The target was a putative glyoxalase family protein from Bacilli.

Target sequence: MSKQANKVAFFELPADDMARASKFYGEVFGWSTPEQGGGNVWAFTTPADEQGNPTETGAINGDIRPRSKGFDRPLIMILVDDVEVQLKEVENAGGKVVHPAQDESQFGGPVWAVFSDTEGNHLGVYSFGV

Starting minibinder sequence: MSEKEIEKKAKDLVKIIIKQGDEPSPGMFFNLRRFFEKLDLEELRLFRKYFKKFFKEEDVENPDVIRDAEGVIEILEELEKEKAQ

Co-folded model of the target and the binder:
């Protein structure tokens, strides 16, 4: 319990109509939603560097992607040091693994997983760890 | 990269997309595009060839997985066009 808190660092929003969603967030909140690829868009709420990471403290960026059966609600993503270690802590505390760790590092991506908390909410964890 | 290395990576990517299913991978296509941008034209054509072959062999019916696979192919085709010019 003495470790530093893990931060919420990313989010994902489902959409049924990508152009409509991009227009909404651009008009209402001033977000920039450039193409991410594969039919997905970024959701830049703050200026970002070349990797899409915020360049200002106190804000996070995300993406918007097509709705699916497994992705029907906003998903917040918690940045952790080691996804496998964190998933064990989730289970020990009464949560459940929904999607096991998936390692995308050979393609320049993170290790990520989805868990269910004790209240039935789904959240993500991810690491660009060592 | 050798053709064998490309074949293995294409197979691995098919497995990743299938394992993902309908769950959201953060930034997947951004990261994939950056990975593919480092490949030359012949490597891209080989990757697309093996990716299509292995994906077809899996006989996937899940529309979310199919959409993601189409996204991979689309990125490869765009980069092949750019590098062929």
């Amino acid at each position: 319990m003495s470790k530093q808190a893990n931060k919420v660092a990313f989010f994902e929003l489902p959409a049924d109509d990508m152009a409509r969603a991009s227009k909404f967030y651009g008009e209402v909140f001033g977000w920039s939603t450039p193409e991410q690829g594969g039919g997905n868009v970024w959701a830049f709420t703050t200026p970002a560097d070349e990797q899409g990471n915020p360049t200002e403290t106190g804000a996070i960026n995300g993406d918007i992607r097509p709705r699916s059966k497994g992705f029907d609600r906003p998903l917040i993503m918690i940045l952790v040091d080691d996804v496998e270690v964190q998933l064990k802590e989730v289970e020990n505390a009464g949560g459940k693994v929904v999607h096991p760790a998936q390692d995308e590092s050979q393609f320049g991506g993170p290790v990520w997983a989805v868990f269910s908390d004790t209240e039935g909410n789904h959240l993500g964890v991810y690491s660009f760890g060592v | 990269m050798s053709e064998k290395e490309i074949e293995k990576k294409a197979k691995d990517l098919v497995k990743i997309i299938i394992k993902q299913g309908d769950e959201p991978s953060p930034g997947m296509f951004f990261n994939l595009r950056r990975f593919f941008e480092k490949l030359d034209l012949e490597e891209l054509r080989l990757f697309r060839k093996y990716f299509k072959k292995f994906f077809k062999e899996e006989d996937v019916e899940n529309p979310d997985v199919i959409r993601d696979a189409e996204g991979v192919i689309e990125i490869l085709e765009e980069l092949e066009k750019e590098k062929a010019q």

Nothing here was measured at the bench: every structure and outcome came from a structure prediction model.

Step 1, p.Lys9Glu + p.Ile16Leu + p.Asn31Gln, left predicted affinity about level with the starting design, which remained the reference. In the binder's first helix, Glu9 kept a hydrogen bond to target Gln106 but lost target Phe107, while Leu16 still lay against target Gln102 and Phe107. Binder Gln31 stayed beside target Gly108 and Gly109, so the conservative swaps largely preserved the old contacts.

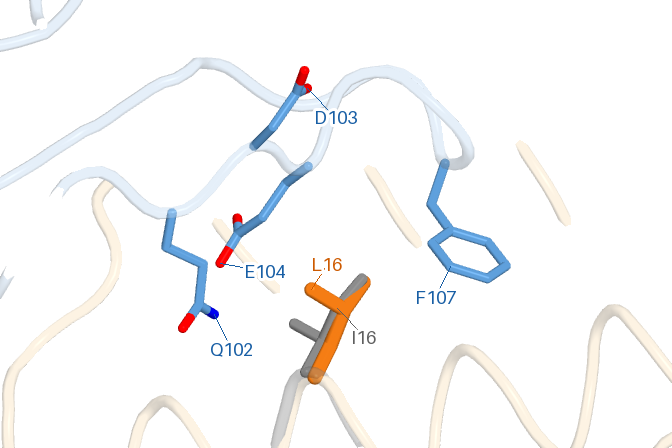
The p.Ile16Leu swap, with the old side chain gray, the new one orange, and target Gln102, Asp103, Glu104 and Phe107 blue. Here and below, any dashes link polar atoms that lie close in one sampled model; only those that persist from model to model count as bonds in the text.

Step 2, p.Phe29Val + p.Arg67Asn, gave a poorer predicted binder and was dropped. In the binder's second helix, Val29 still met target Gly37 and Gly38, but in the fourth, Asn67 lost the arginine's contact with target Pro66. Binder Gln20 also let go of target Gln102 and Trp112. Either shorter side chain could have been responsible.

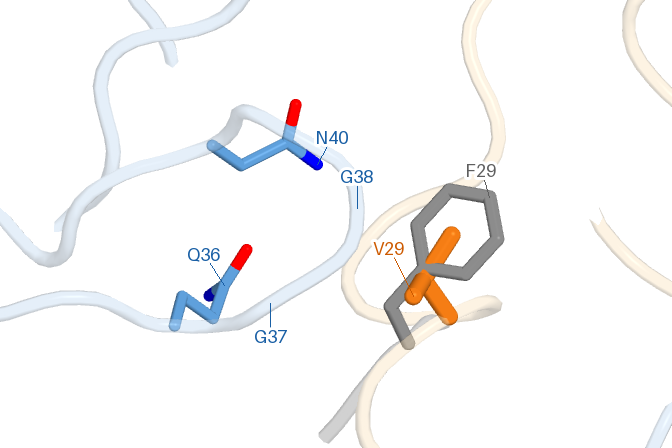
The p.Phe29Val swap beside target Gln36, Gly37, Gly38 and Asn40.

With p.Pro24Lys + p.Pro26Arg + p.Phe30Tyr, step 3 was less likely to bind, by the model, and the reference stood. In the binder's loop, Pro24 had nestled among target Glu12, Arg65, Phe71 and Leu75, whereas lysine reached only target Gly70. Binder Arg26 kept target Trp112 but lost Phe10 and Met77, suggesting that long, charged side chains suited this partly hydrophobic surface poorly. Binder Tyr30 traded a backbone hydrogen bond with target Gln36 for a bond to the backbone of target Glu50.

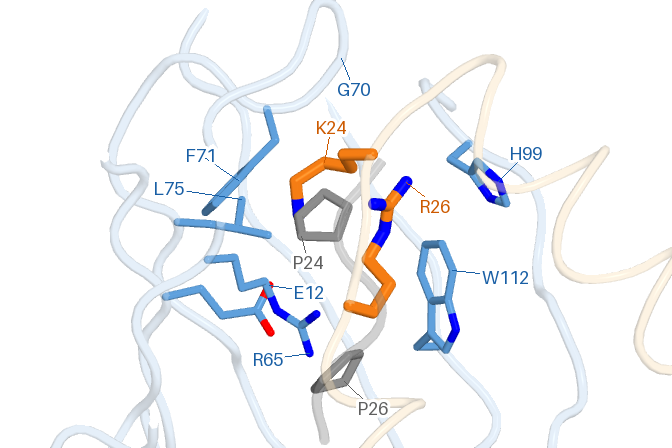
The p.Pro26Arg and p.Pro24Lys swaps among target Glu12, Arg65, Gly70, Phe71, Leu75 and Trp112.

In step 4, p.Lys9Gln + p.Leu13Phe + p.Pro26Leu lowered predicted affinity sharply and was discarded. Binder Gln9 lost the hydrogen bond to target Gln106, while binder Phe13 stayed on target Phe107. Binder Leu26 added target Pro110 and Tyr126 to the proline's partners, yet its neighbors lost links to target Arg65 and Glu104. Extra contacts may not have compensated for a disturbed loop.

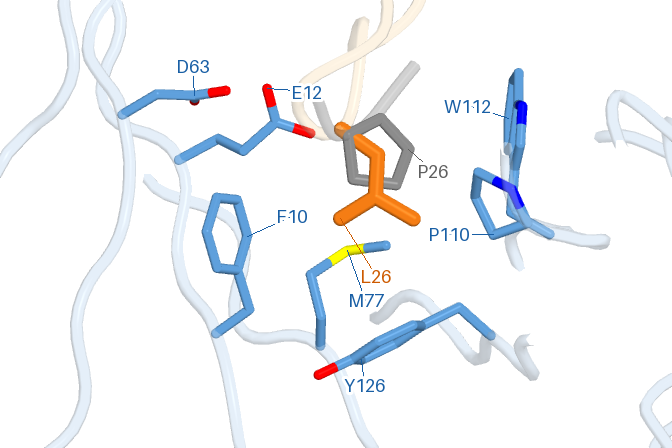
The p.Pro26Leu swap with target Phe10, Glu12, Met77, Pro110, Trp112 and Tyr126.

Step 5, p.Asp12Tyr + p.Phe35Tyr + p.Asp64Glu, was predicted to be tolerated, without displacing the reference. Binder Tyr12 exchanged a hydrogen bond to target Gln106 for one to the backbone of target Asp103. Binder Tyr35 kept an aromatic ring on target Phe107, and the longer Glu64 settled against target Ser68. These positions appeared to have room for alternatives.

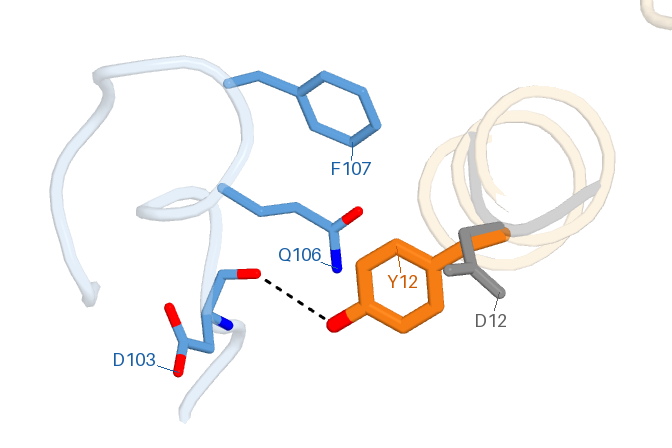
The p.Asp12Tyr swap near target Asp103, Gln106 and Phe107.

Step 6, p.Ile16Met + p.Gln20Ala, produced a better predicted binder, which became the reference. Binder Met16 retained target Gln102 and Phe107, reached target Glu104, and hydrogen-bonded to Gln102 through its own backbone. Binder Ala20 preserved both the backbone bond to target Gln102 and the contact with target Trp112. A methyl group thus seemed sufficient here and may have let the helix sit more comfortably, although neither swap was tested alone.

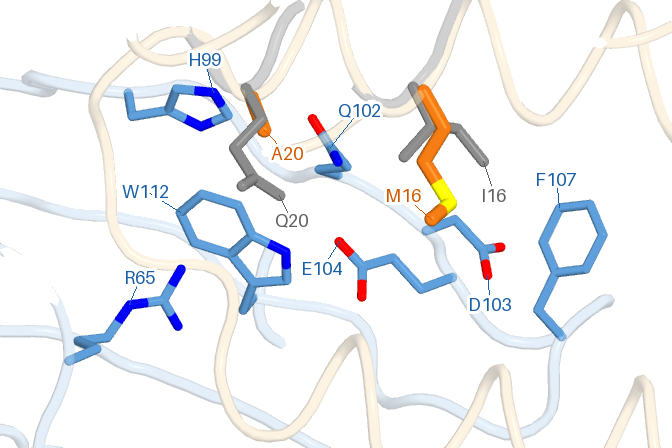
The p.Ile16Met and p.Gln20Ala swaps facing target His99, Gln102, Glu104, Phe107 and Trp112.

For step 7, p.Glu23Asn + p.Pro24Trp + p.Ser25Tyr was predicted to be severely damaging and was not kept. Binder Asn23 still met target His99 and Trp112, but bulky Trp24 merely grazed the surface where proline had been seated. Binder Tyr25 lost the serine's hydrogen bonds to target Arg65, Glu104 and Trp112. The middle of this loop probably needed compact residues.

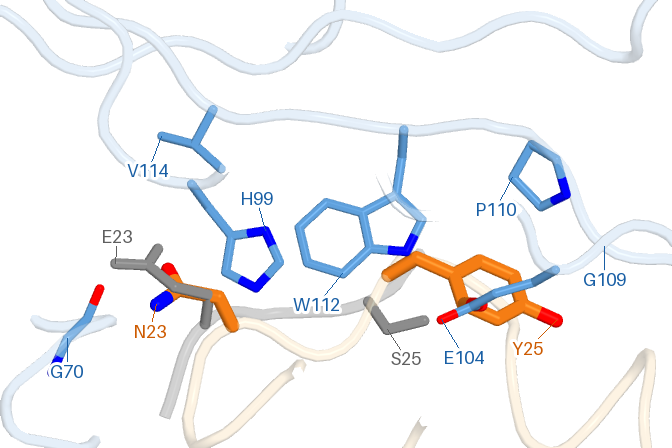
The p.Ser25Tyr and p.Glu23Asn swaps with target His99, Glu104, Pro110 and Trp112.

After p.Lys19Phe + p.Glu23Phe in step 8, predicted affinity was higher, and both swaps entered the reference. Binder Phe19 gave up the lysine's hydrogen bond to the backbone of target Ala101 but lay across target His99, Pro100 and Gln102. Binder Phe23 kept the glutamate's partners, target Gly70, His99 and Trp112, and extended to Val98 and Val114. Replacing charges with aromatic rings plausibly covered this largely nonpolar patch better.

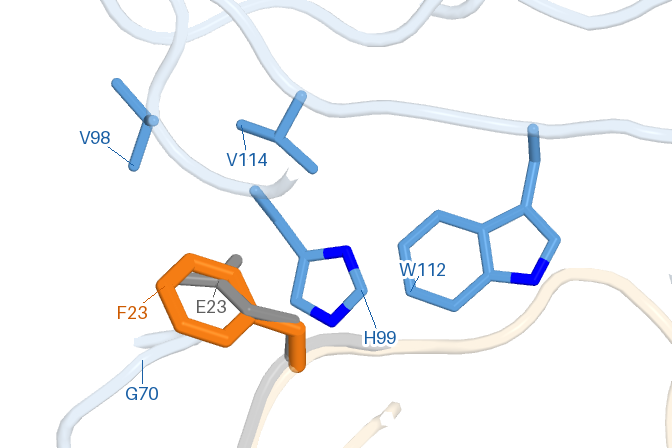
The p.Glu23Phe swap with target Gly70, Val98, His99, Trp112 and Val114.

Step 9, p.Asp12Glu + p.Arg34Lys, made little difference to predicted binding, and the reference held. Binder Glu12 lost the hydrogen bond to target Gln106, while binder Lys34, like the arginine before it, only brushed target Gln51. Both swaps conserved charge, and the lost bond appeared dispensable.

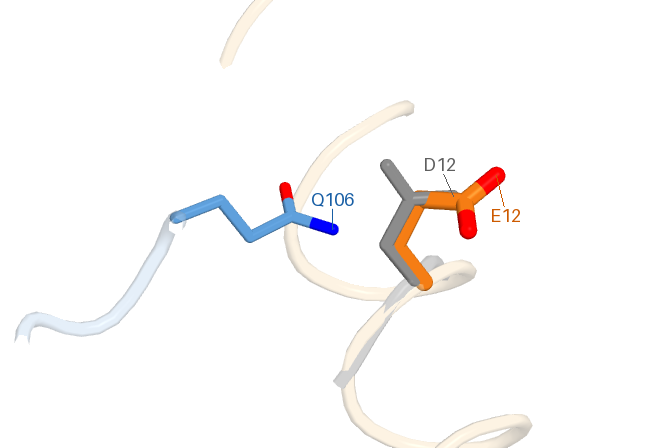
The p.Asp12Glu swap next to target Gln106.

Step 10, p.Phe19Tyr + p.Ala20Leu + p.Phe23Ile, was far less likely to bind, by the model, and was set aside. Binder Tyr19 and Leu20 kept their side-chain contacts, but their backbone hydrogen bonds to target His99 vanished, as did that from position 20 to target Gln102. Binder Ile23 fell short of target Val98 and Val114. Leucine may have wedged the helix away while isoleucine left the valines uncovered.

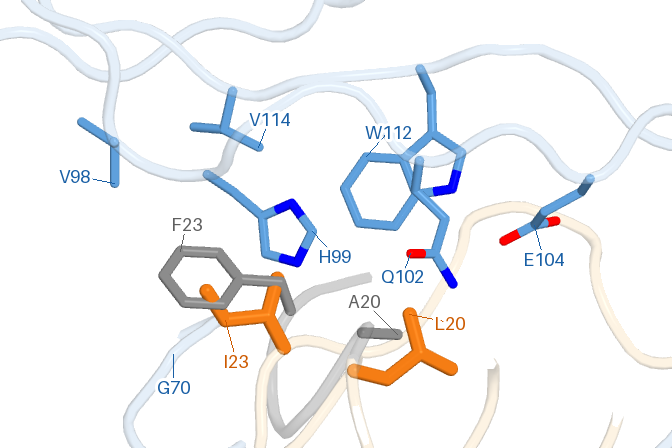
The p.Phe23Ile and p.Ala20Leu swaps near target Val98, His99, Gln102, Trp112 and Val114.

In step 11, p.Met16Val + p.Ala20Gly + p.Phe35Pro yielded a much poorer predicted binder, leaving the reference unchanged. The old residues had touched target Gln102, Phe107 and Trp112, among others, but the model could not place the variant reliably, so no new contacts could be read. Glycine, proline and, less severely, valine are poor helix formers, and may have unsettled the binder's fold.

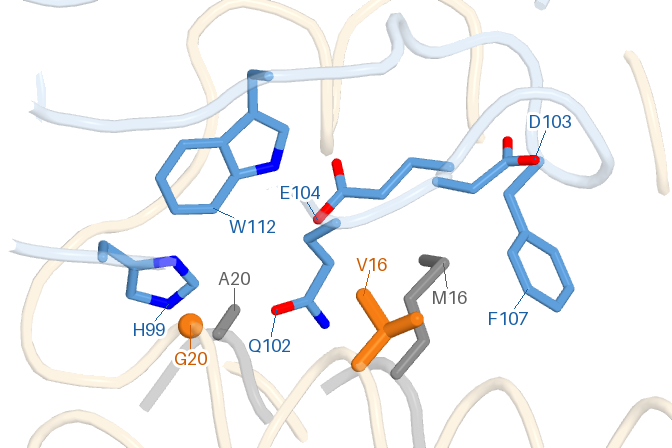
The p.Met16Val and p.Ala20Gly swaps with target His99, Gln102, Glu104, Phe107 and Trp112.

Step 12, p.Phe30Asp + p.Phe35Tyr, was predicted to be roughly neutral and was not carried forward. Binder Asp30 still touched target Trp42, though it lost target Gln51 and the backbone bond with target Gln36. Binder Tyr35 again preserved contact with target Phe107. An aromatic ring at binder position 30 therefore seemed optional.

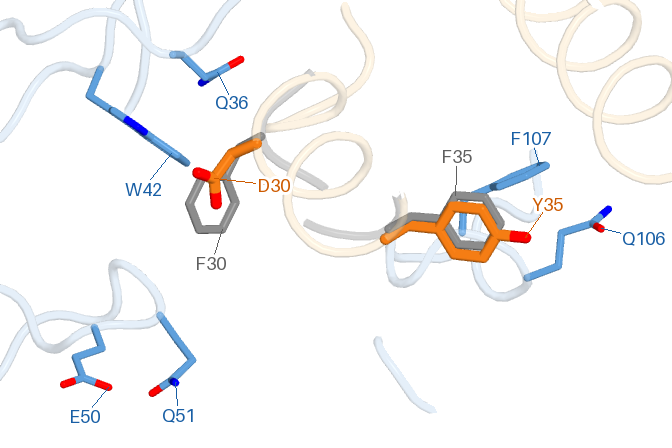
The p.Phe30Asp and p.Phe35Tyr swaps with target Gln36, Trp42, Gln51 and Phe107.

For step 13, p.Met16Ile + p.Phe29His + p.Asp64Ser was predicted to be advantageous, and this variant became the reference. Binder Ile16 kept methionine's partners, His29 stayed on target Gly37 and Gly38, and binder Ser64 remained peripheral. Elsewhere, binder Phe47 regained target Phe107 while other interactions slipped, so the contacts did not readily explain the gain. The return of isoleucine did suggest that methionine had not been essential to the earlier improvement.

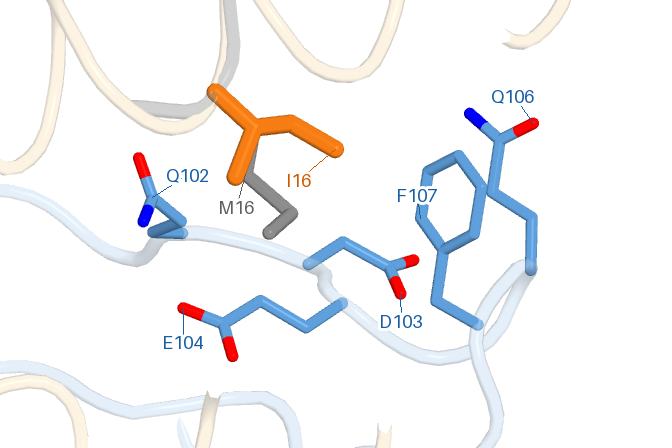
The p.Met16Ile swap beside target Gln102, Glu104, Gln106 and Phe107.

With p.Ala20Leu + p.Asp22Gln, step 14 had far lower predicted affinity and was rejected. Binder Leu20 still touched target Trp112 but again lost the backbone bond to target Gln102. Binder Gln22 no longer held target Ser68 and Lys69, and the binder moved on the target, losing backbone bonds from its positions 16 and 19 as well. This fitted crowding by leucine, though the loop swap may have contributed.

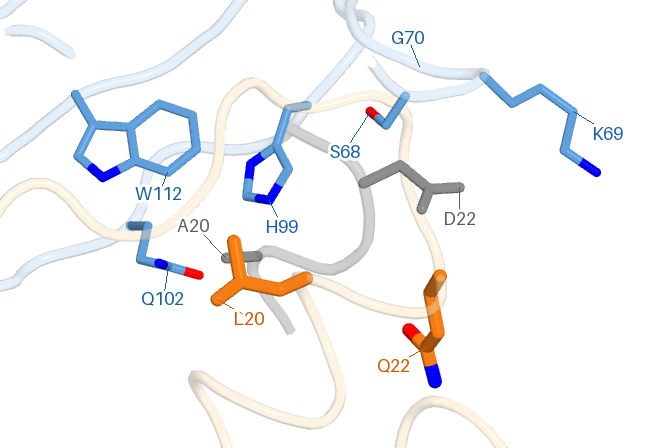
The p.Ala20Leu and p.Asp22Gln swaps near target Ser68, Lys69, Gln102 and Trp112.

Step 15, p.Asp12Met + p.Phe23Ala + p.Leu32Ile, was less likely to bind, by the model, so the reference stayed. Binder Ala23 retained target His99 and Trp112 but lost Gly70, Val98 and Val114. Binder Met12 rested on target Gln106 without the former hydrogen bond, and binder Ile32 drew back from target Phe107. The missing ring was a plausible cause, but not an isolated one.

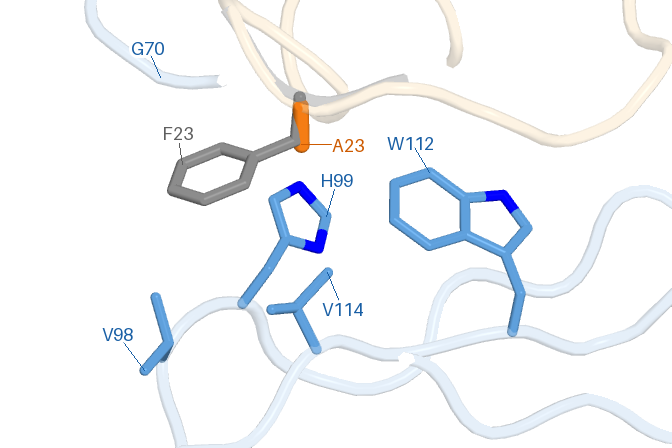
The p.Phe23Ala swap with target Gly70, Val98, His99, Trp112 and Val114.

Step 16, p.Phe23Ile + p.His29Phe, made a poorer predicted binder and was not adopted. Binder Phe29 met target Gly37 and Gly38 just as histidine had, whereas binder Ile23 lost target Gly70, Val98 and Val114. Hydrophobicity alone seemed insufficient at position 23 without the ring's reach, although removing the histidine could also have mattered.

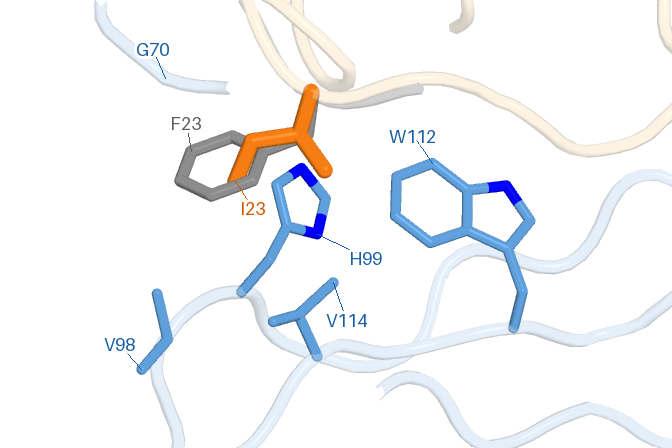
The p.Phe23Ile swap with target Gly70, Val98, His99, Trp112 and Val114.

The best design overall was the reference from step 13, which differed from the start by p.Lys19Phe + p.Gln20Ala + p.Glu23Phe + p.Phe29His + p.Asp64Ser. It was a far better predicted binder than the starting design, with a confidently modelled interface.

Final sequence: MSEKEIEKKAKDLVKIIIFAGDFPSPGMHFNLRRFFEKLDLEELRLFRKYFKKFFKEEDVENPSVIRDAEGVIEILEELEKEKAQ

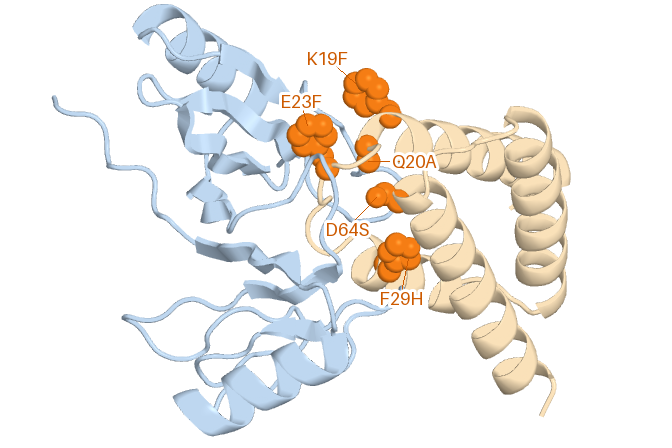
The whole final complex, with the target pale blue, the binder pale orange, and side chains that differ from the start as orange spheres.

Taken together, the predictions favored an interface carried by the end of the binder's first helix and the following loop. They preferred phenylalanine at binder position 19, over target His99 and Pro100, together with phenylalanine at 23, reaching target Val98, Trp112 and Val114. Between these, a small, helix-forming alanine suited position 20, while isoleucine or methionine at 16 covered target Gln102 and Phe107. The favored binder loop kept Asp22 by target Ser68, rigid prolines at 24 and 26, and a small hydrogen-bonding serine at 25. Hydrophobic binder residues at 13, 32, 35 and 47 surrounded target Phe107, whereas binder positions 12, 30 and 64 accepted varied chemistry.

Because swaps always came in groups, the features to avoid were inferred. The predictions disfavored designs with leucine at binder position 20, alanine or isoleucine in place of Phe23, large or charged replacements at 24 through 26, or helix-breaking residues in the contacting helices.